Side-chain swaps in a minibinder against an ABM domain-containing protein

The target was an ABM domain-containing protein.

Target sequence: MSQPFTAIATLIAKAGQQDTLEQHLRALVEPTRAEAGCGQYDLHQDLANPQAFYMIEQWSSDEALQAHDASAHIQNFRAKAGDFLEHFDLKRLRTVA

Starting binder sequence: NNLSLGGRRLKVMEQFDAFKAFMKLKVKSRKELKAEGFSEAETEEILAEMDAAFQARMEALSQ

Backbone model:
Amino acid sequence: MSQPFTAIATLIAKAGQQDTLEQHLRALVEPTRAEAGCGQYDLHQDLANPQAFYMIEQWSSDEALQAHDASAHIQNFRAKAGDFLEHFDLKRLRTVA
Amino acid sequence: NNLSLGGRRLKVMEQFDAFKAFMKLKVKSRKELKAEGFSEAETEEILAEMDAAFQARMEALSQ
Repeated sequence: MSQPFTAIATLIAKAGQQDTLEQHLRALVEPTRAEAGCGQYDLHQDLANPQAFYMIEQWSSDEALQAHDASAHIQNFRAKAGDFLEHFDLKRLRTVA
Repeated sequence: NNLSLGGRRLKVMEQFDAFKAFMKLKVKSRKELKAEGFSEAETEEILAEMDAAFQARMEALSQ
């Protein structure tokens, strides 16, 4: 059964590149929220580590996340990310409470 | 750097490529399992194992 799910993307800037990473991440927010399968897309910075950012996301399906991953705005971000991004991961979550 | 062999860390671009490839595989696998007559429950179990294996692999490669 395909159910909506939450995802958390972790994005860690290279040292000294946190403002650059934030600028690029901010540019993703409106285009991503406009995607049909996006329910939430909220950018956060870790209070204790300014290099660390988290995108809190809700997707209607795996197909919606795949379409997001293939989008022009994500491809543009990825083409530039090697200059300012040290680490990326994304966890897909089952809500348990 | 060579792709994920042993204790080497993946560069961020390799992490993106792996995630992109995994999502394509997962979406394709869901369609194939449904076409082959697997139930929703059976399909989700198989995909959950794929998710767990991918996440464990990516965690090991990011250390």

Binding was never measured, and every structure and outcome described here came from a computational prediction.

The first step, p.Phe19Tyr in binder helix 1, came out level with the starting design. Phe19 had rested against target Leu65, Asp69 and Leu90, whereas tyrosine lay along the strand residues Phe88, Asp89 and Leu90 and hydrogen-bonded to the Leu90 backbone. One set of contacts apparently offset the other, and the starting design remained the baseline.

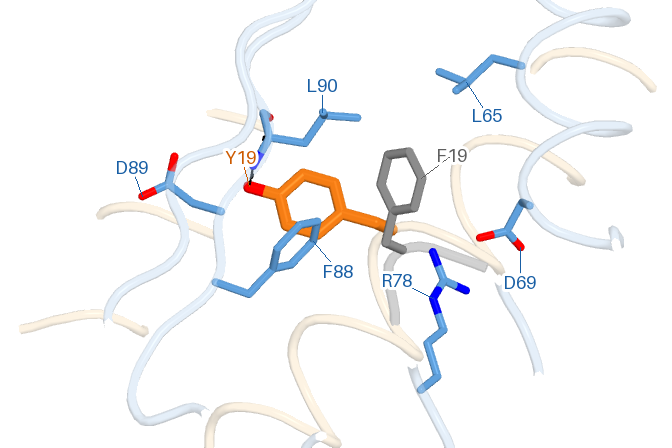
The p.Phe19Tyr swap, with the old side chain gray, the new one orange, and target residues including Leu65, Asp69, Phe88 and Leu90 blue. Dashes in these pictures mark polar contacts in a single prediction; the discussion ignores those that don't recur across predictions.

The swap p.Phe22Ser, also in helix 1, was far inferior by the score. Phe22 had made no consistent target contact, yet the serine variant could not be placed reliably on the target. Interface contacts did not explain this, although the ring may have supported the binder's own fold.

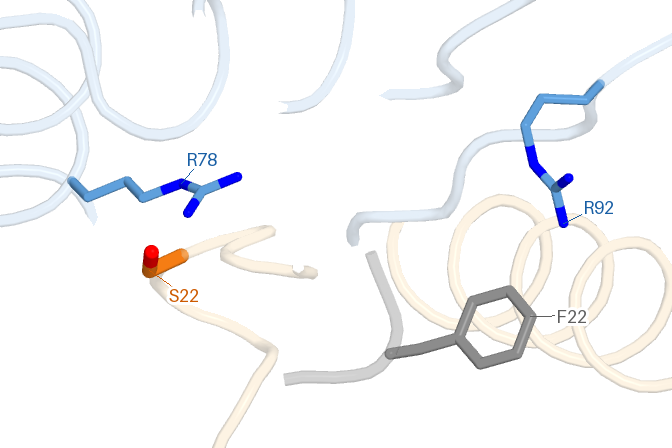
The p.Phe22Ser variant overlaid on the baseline pose, with target Arg78 and Arg92.

With p.Lys20Val in helix 1, the design came out ahead and became the baseline. Lysine had only grazed target Asp69 and Arg78, while valine settled against Asp69. Binder Asp17 gained a salt bridge to Arg78, and binder Phe16 and Phe22 reached target Phe77 and Arg92, respectively. Removing a positive charge near Arg78 may have freed that arginine to pair with Asp17.

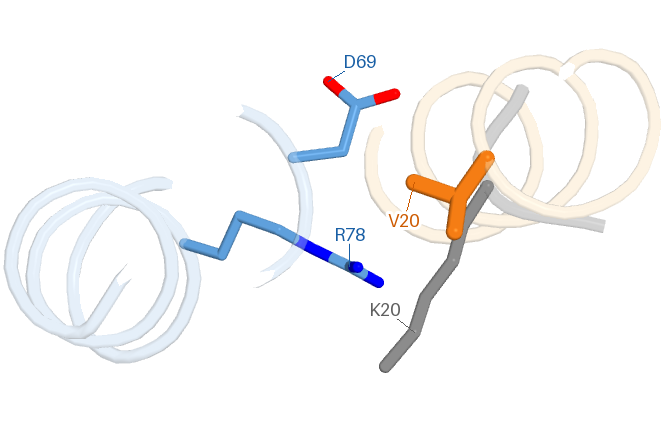
The p.Lys20Val swap beside target Asp69 and Arg78.

The paired helix 1 swaps p.Phe19His and p.Lys26Arg were superior by the score, and both were carried forward. Histidine kept the contacts that Phe19 now made with target Phe88, Asp89 and Leu90, adding a hydrogen bond to Asp89. Arg26 retained lysine's salt bridge to target Asp62 and came to lie against target Arg92 despite their shared charge. Binder Gln15 gained contact with target His87, and binder Met23 replaced Phe22 against Arg92. Neither swap could be credited alone.

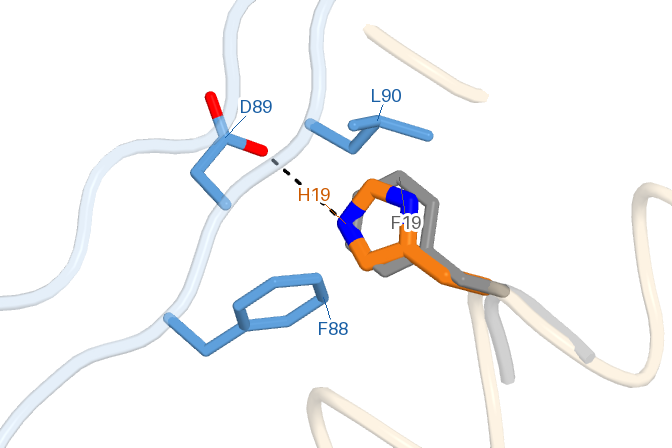
The p.Phe19His swap with target Phe88, Asp89 and Leu90.

Near the end of helix 2, p.Ser62Thr left the score essentially unchanged and was not kept. Both side chains merely brushed target His87. Binder Gln15 lost its contacts with His87, and binder Met23 left target Arg92, without evident cost.

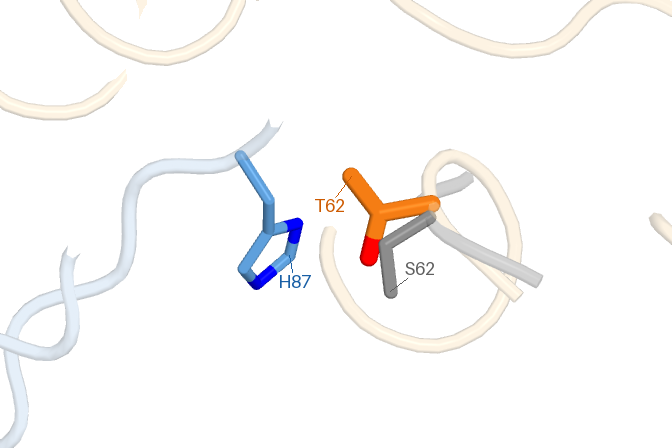
The p.Ser62Thr swap near target His87.

Combining p.Val27Leu in helix 1 with p.Gln55Asn in helix 2 put the design behind in the prediction. Leucine added target Gln66 to valine's contacts with Asp62 and Glu63, and asparagine lay against target Lys91, which glutamine had only skimmed. Losses elsewhere included the hydrogen bond from binder Gln15 to target His87 and the salt bridge from binder Asp51 to target Arg92. The decline could not be assigned to either swap.

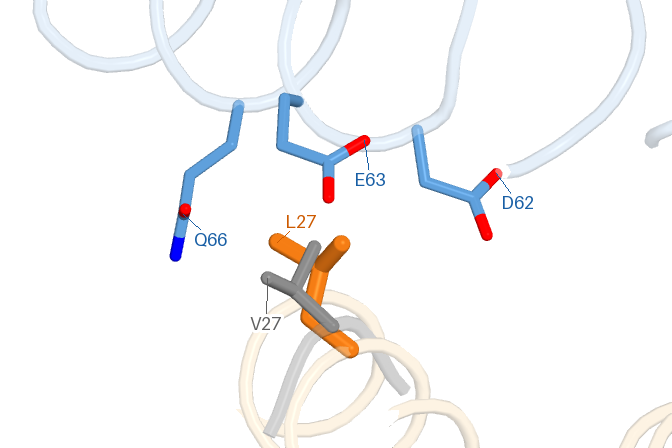
The p.Val27Leu swap with target Asp62, Glu63 and Gln66.

The charge reversal p.Glu40Arg in helix 2 scored on a par with the baseline, which stayed in place. Glutamate had scarcely reached target Met1, and arginine leaned on Gln3 instead. This contact with the target's N-terminal loop appeared to add little.

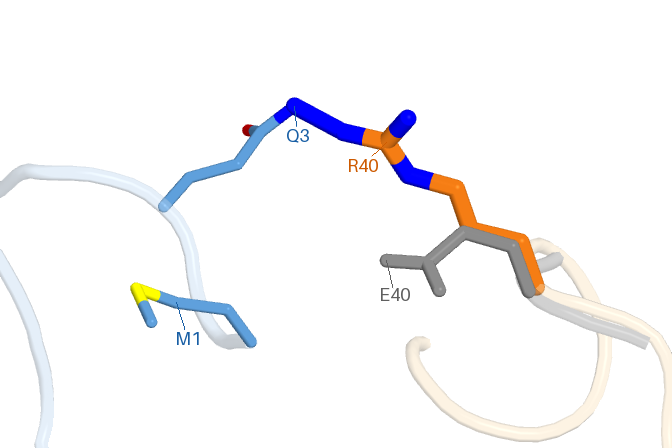
The p.Glu40Arg swap near target Met1 and Gln3.

The next step joined p.Met23Gln in helix 1 with p.Gln55Tyr in helix 2 and came out about even, so neither was retained. Like methionine, Gln23 touched target Leu65 and Gln66, but it formed hydrogen bonds to the Asp62 backbone and Arg92. Tyr55 replaced glutamine's marginal contacts with packing against target Lys91 and hydrogen bonds to Arg92. Losses may have cancelled these gains, as binder Phe16 left target Leu85 and binder Asp51 lost its salt bridge.

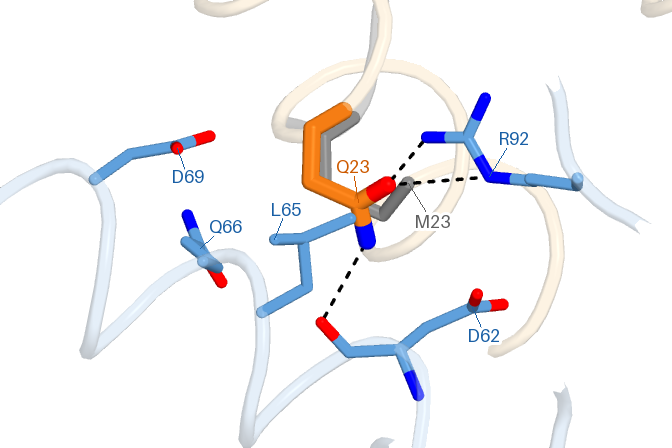
The p.Met23Gln swap among target Asp62, Leu65, Gln66, Asp69 and Arg92.

By the score, p.Val27Asp was inferior to the baseline. Where valine had rested on target Asp62 and Glu63, aspartate placed another negative charge. Repulsion probably outweighed its new hydrogen bond to target Gln66 and those gained by binder Gln55.

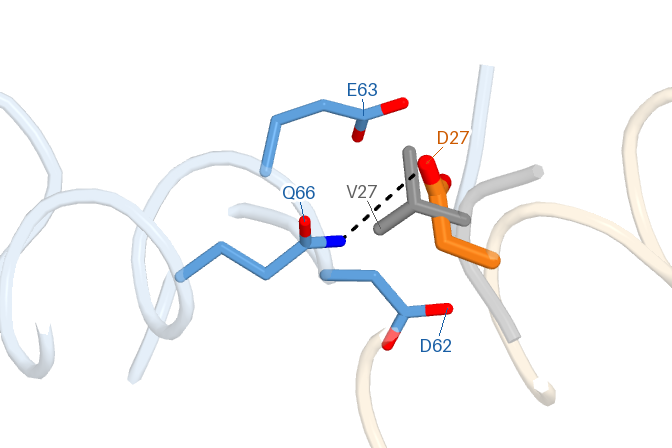
The p.Val27Asp swap beside target Asp62, Glu63 and Gln66.

Removing a helix 1 side chain with p.Met13Gly made no appreciable difference, and the baseline stood. Methionine had lain against target Arg78, whereas glycine hydrogen-bonded to it through the backbone. The methionine side chain therefore seemed dispensable.

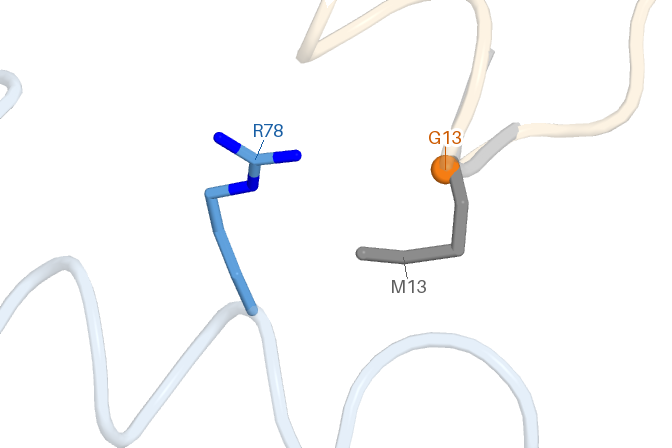
The p.Met13Gly swap with target Arg78.

The helix 1 swap p.Arg30Lys came out behind in the prediction. Arginine had contacted target Ser2 and formed a salt bridge with Asp62, while lysine made only a hydrogen bond to Ser2. Positive charge alone appeared insufficient, perhaps because reaching Asp62 required arginine's longer, broader side chain.

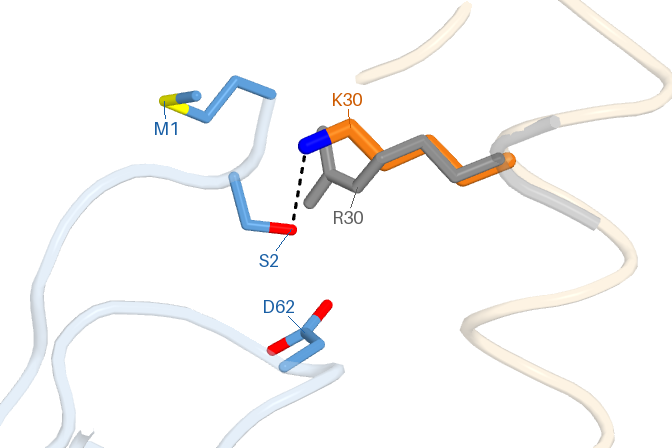
The p.Arg30Lys swap with target Met1, Ser2 and Asp62.

Further along helix 1, p.Lys34Trp roughly tied with the baseline and was set aside. Tryptophan turned lysine's glancing contact with target Met1 into closer packing, but a chain terminus is often mobile and may offer little as an anchor.

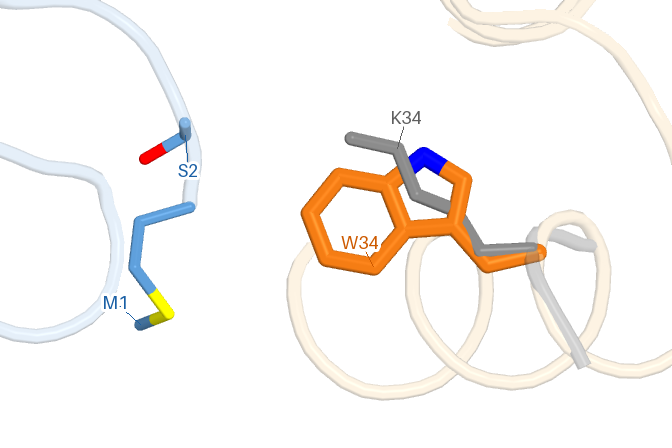
The p.Lys34Trp swap near target Met1 and Ser2.

In helix 2, p.Asp51Gln proved superior by the score and entered the baseline. Aspartate's salt bridge with target Arg92 gave way to glutamine packing against the same residue. Binder Gln55 gained a hydrogen bond to the Arg92 backbone, while binder Met23 lost contact with Arg92 and binder Arg30 now lay near its like charge. The neutral amide may have let Arg92 and helix 2 fit together more favorably.

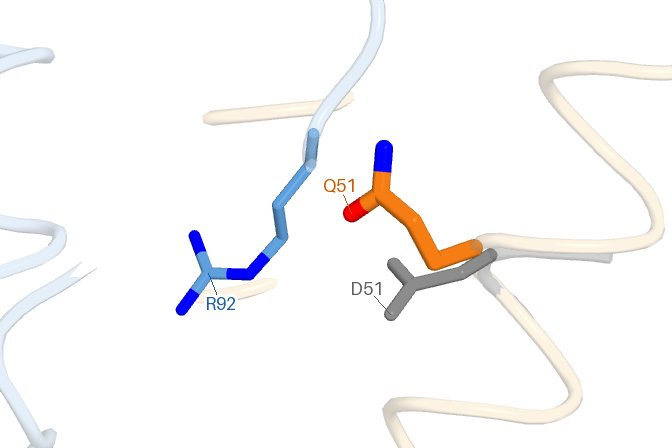
The p.Asp51Gln swap beside target Arg92.

Against this baseline, p.Arg26Ile fell behind. Isoleucine touched target Asp62 but lost arginine's salt bridge to it and the contact with Arg92. Binder Gln51 gained hydrogen bonds to Arg92, while binder Gln55 lost its own and binder Glu59 lost a salt bridge to target Lys91. Pairing with Asp62 seemed to matter more than relieving repulsion near Arg92.

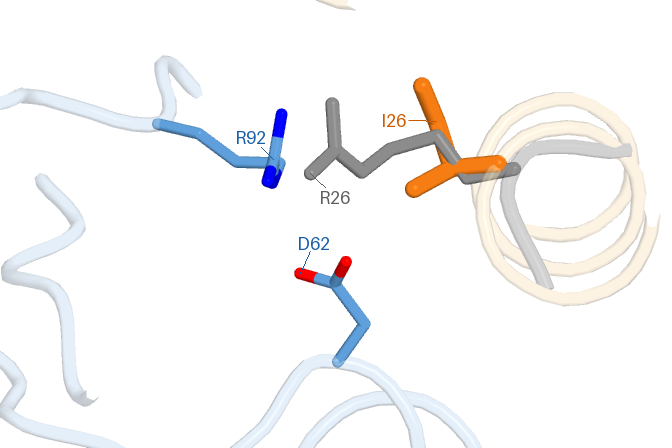
The p.Arg26Ile swap with target Asp62 and Arg92.

At the same position, p.Arg26Trp came out far behind in the prediction. Tryptophan kept contact with target Arg92 but offered Asp62 a hydrogen bond in place of the salt bridge. Binder Val12 and Gln15 lost contacts with target His87, and binder His19 packed less well with target Asp89, although new contacts formed elsewhere. The bulky ring may have compounded the loss of charge by shifting helix 1.

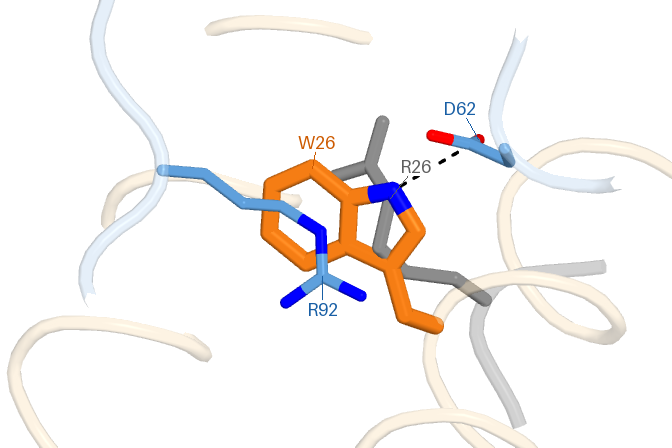
The p.Arg26Trp swap with target Asp62 and Arg92.

Shortening a helix 2 side chain with p.Glu40Asp was neutral by the score, and glutamate was kept. In this baseline Glu40 hydrogen-bonded to target Gln3, whereas aspartate made no lasting contact, again suggesting that the position contributed little.

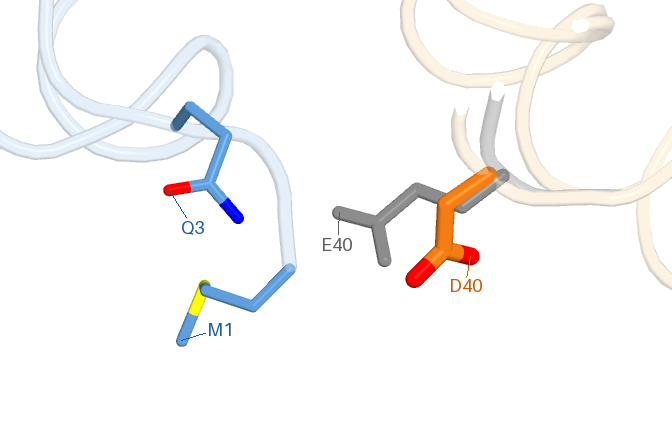
The p.Glu40Asp swap near target Met1 and Gln3.

The best design overall carried p.Phe19His, p.Lys20Val, p.Lys26Arg and p.Asp51Gln. It was far superior to the start by the score, and its interface was predicted with confidence.

Final binder sequence: NNLSLGGRRLKVMEQFDAHVAFMKLRVKSRKELKAEGFSEAETEEILAEMQAAFQARMEALSQ

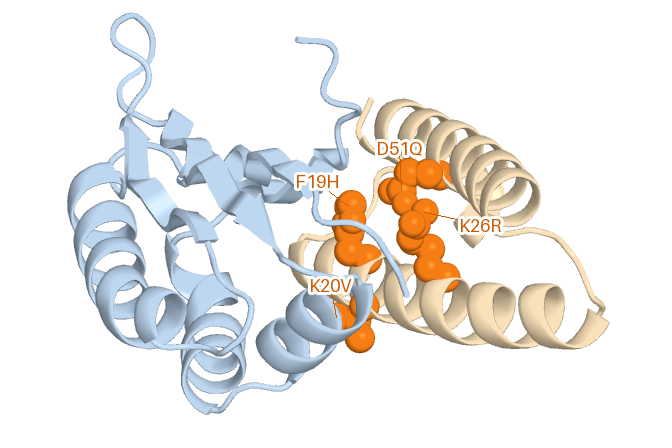
The final complex, with the target pale blue, the binder pale orange, and side chains that differ from the start as orange spheres.

The predictions favored an interface carried mainly by binder helix 1, with arginines at positions 26 and 30 pairing with target Asp62, and valines at 20 and 27 against the acidic target residues Asp69, Asp62 and Glu63. A ring at 19 lay along target Phe88 to Leu90, with histidine favored in combination with Arg26. Binder Val12 and Phe16 supplied nonpolar contact around target Leu85, binder Gln15 hydrogen-bonded to the adjoining strand, and binder Asp17 paired with target Arg78, though none of these was varied. On helix 2, neutral glutamine was preferred to aspartate at 51, facing target Arg92, while binder Gln55 and Glu59 engaged target Lys91.

Swaps at binder positions 13, 34, 40 and 62 mattered little. The predictions disfavored an acid at 27, lysine at 30 and isoleucine at 26, and most strongly tryptophan at 26 or serine in place of Phe22.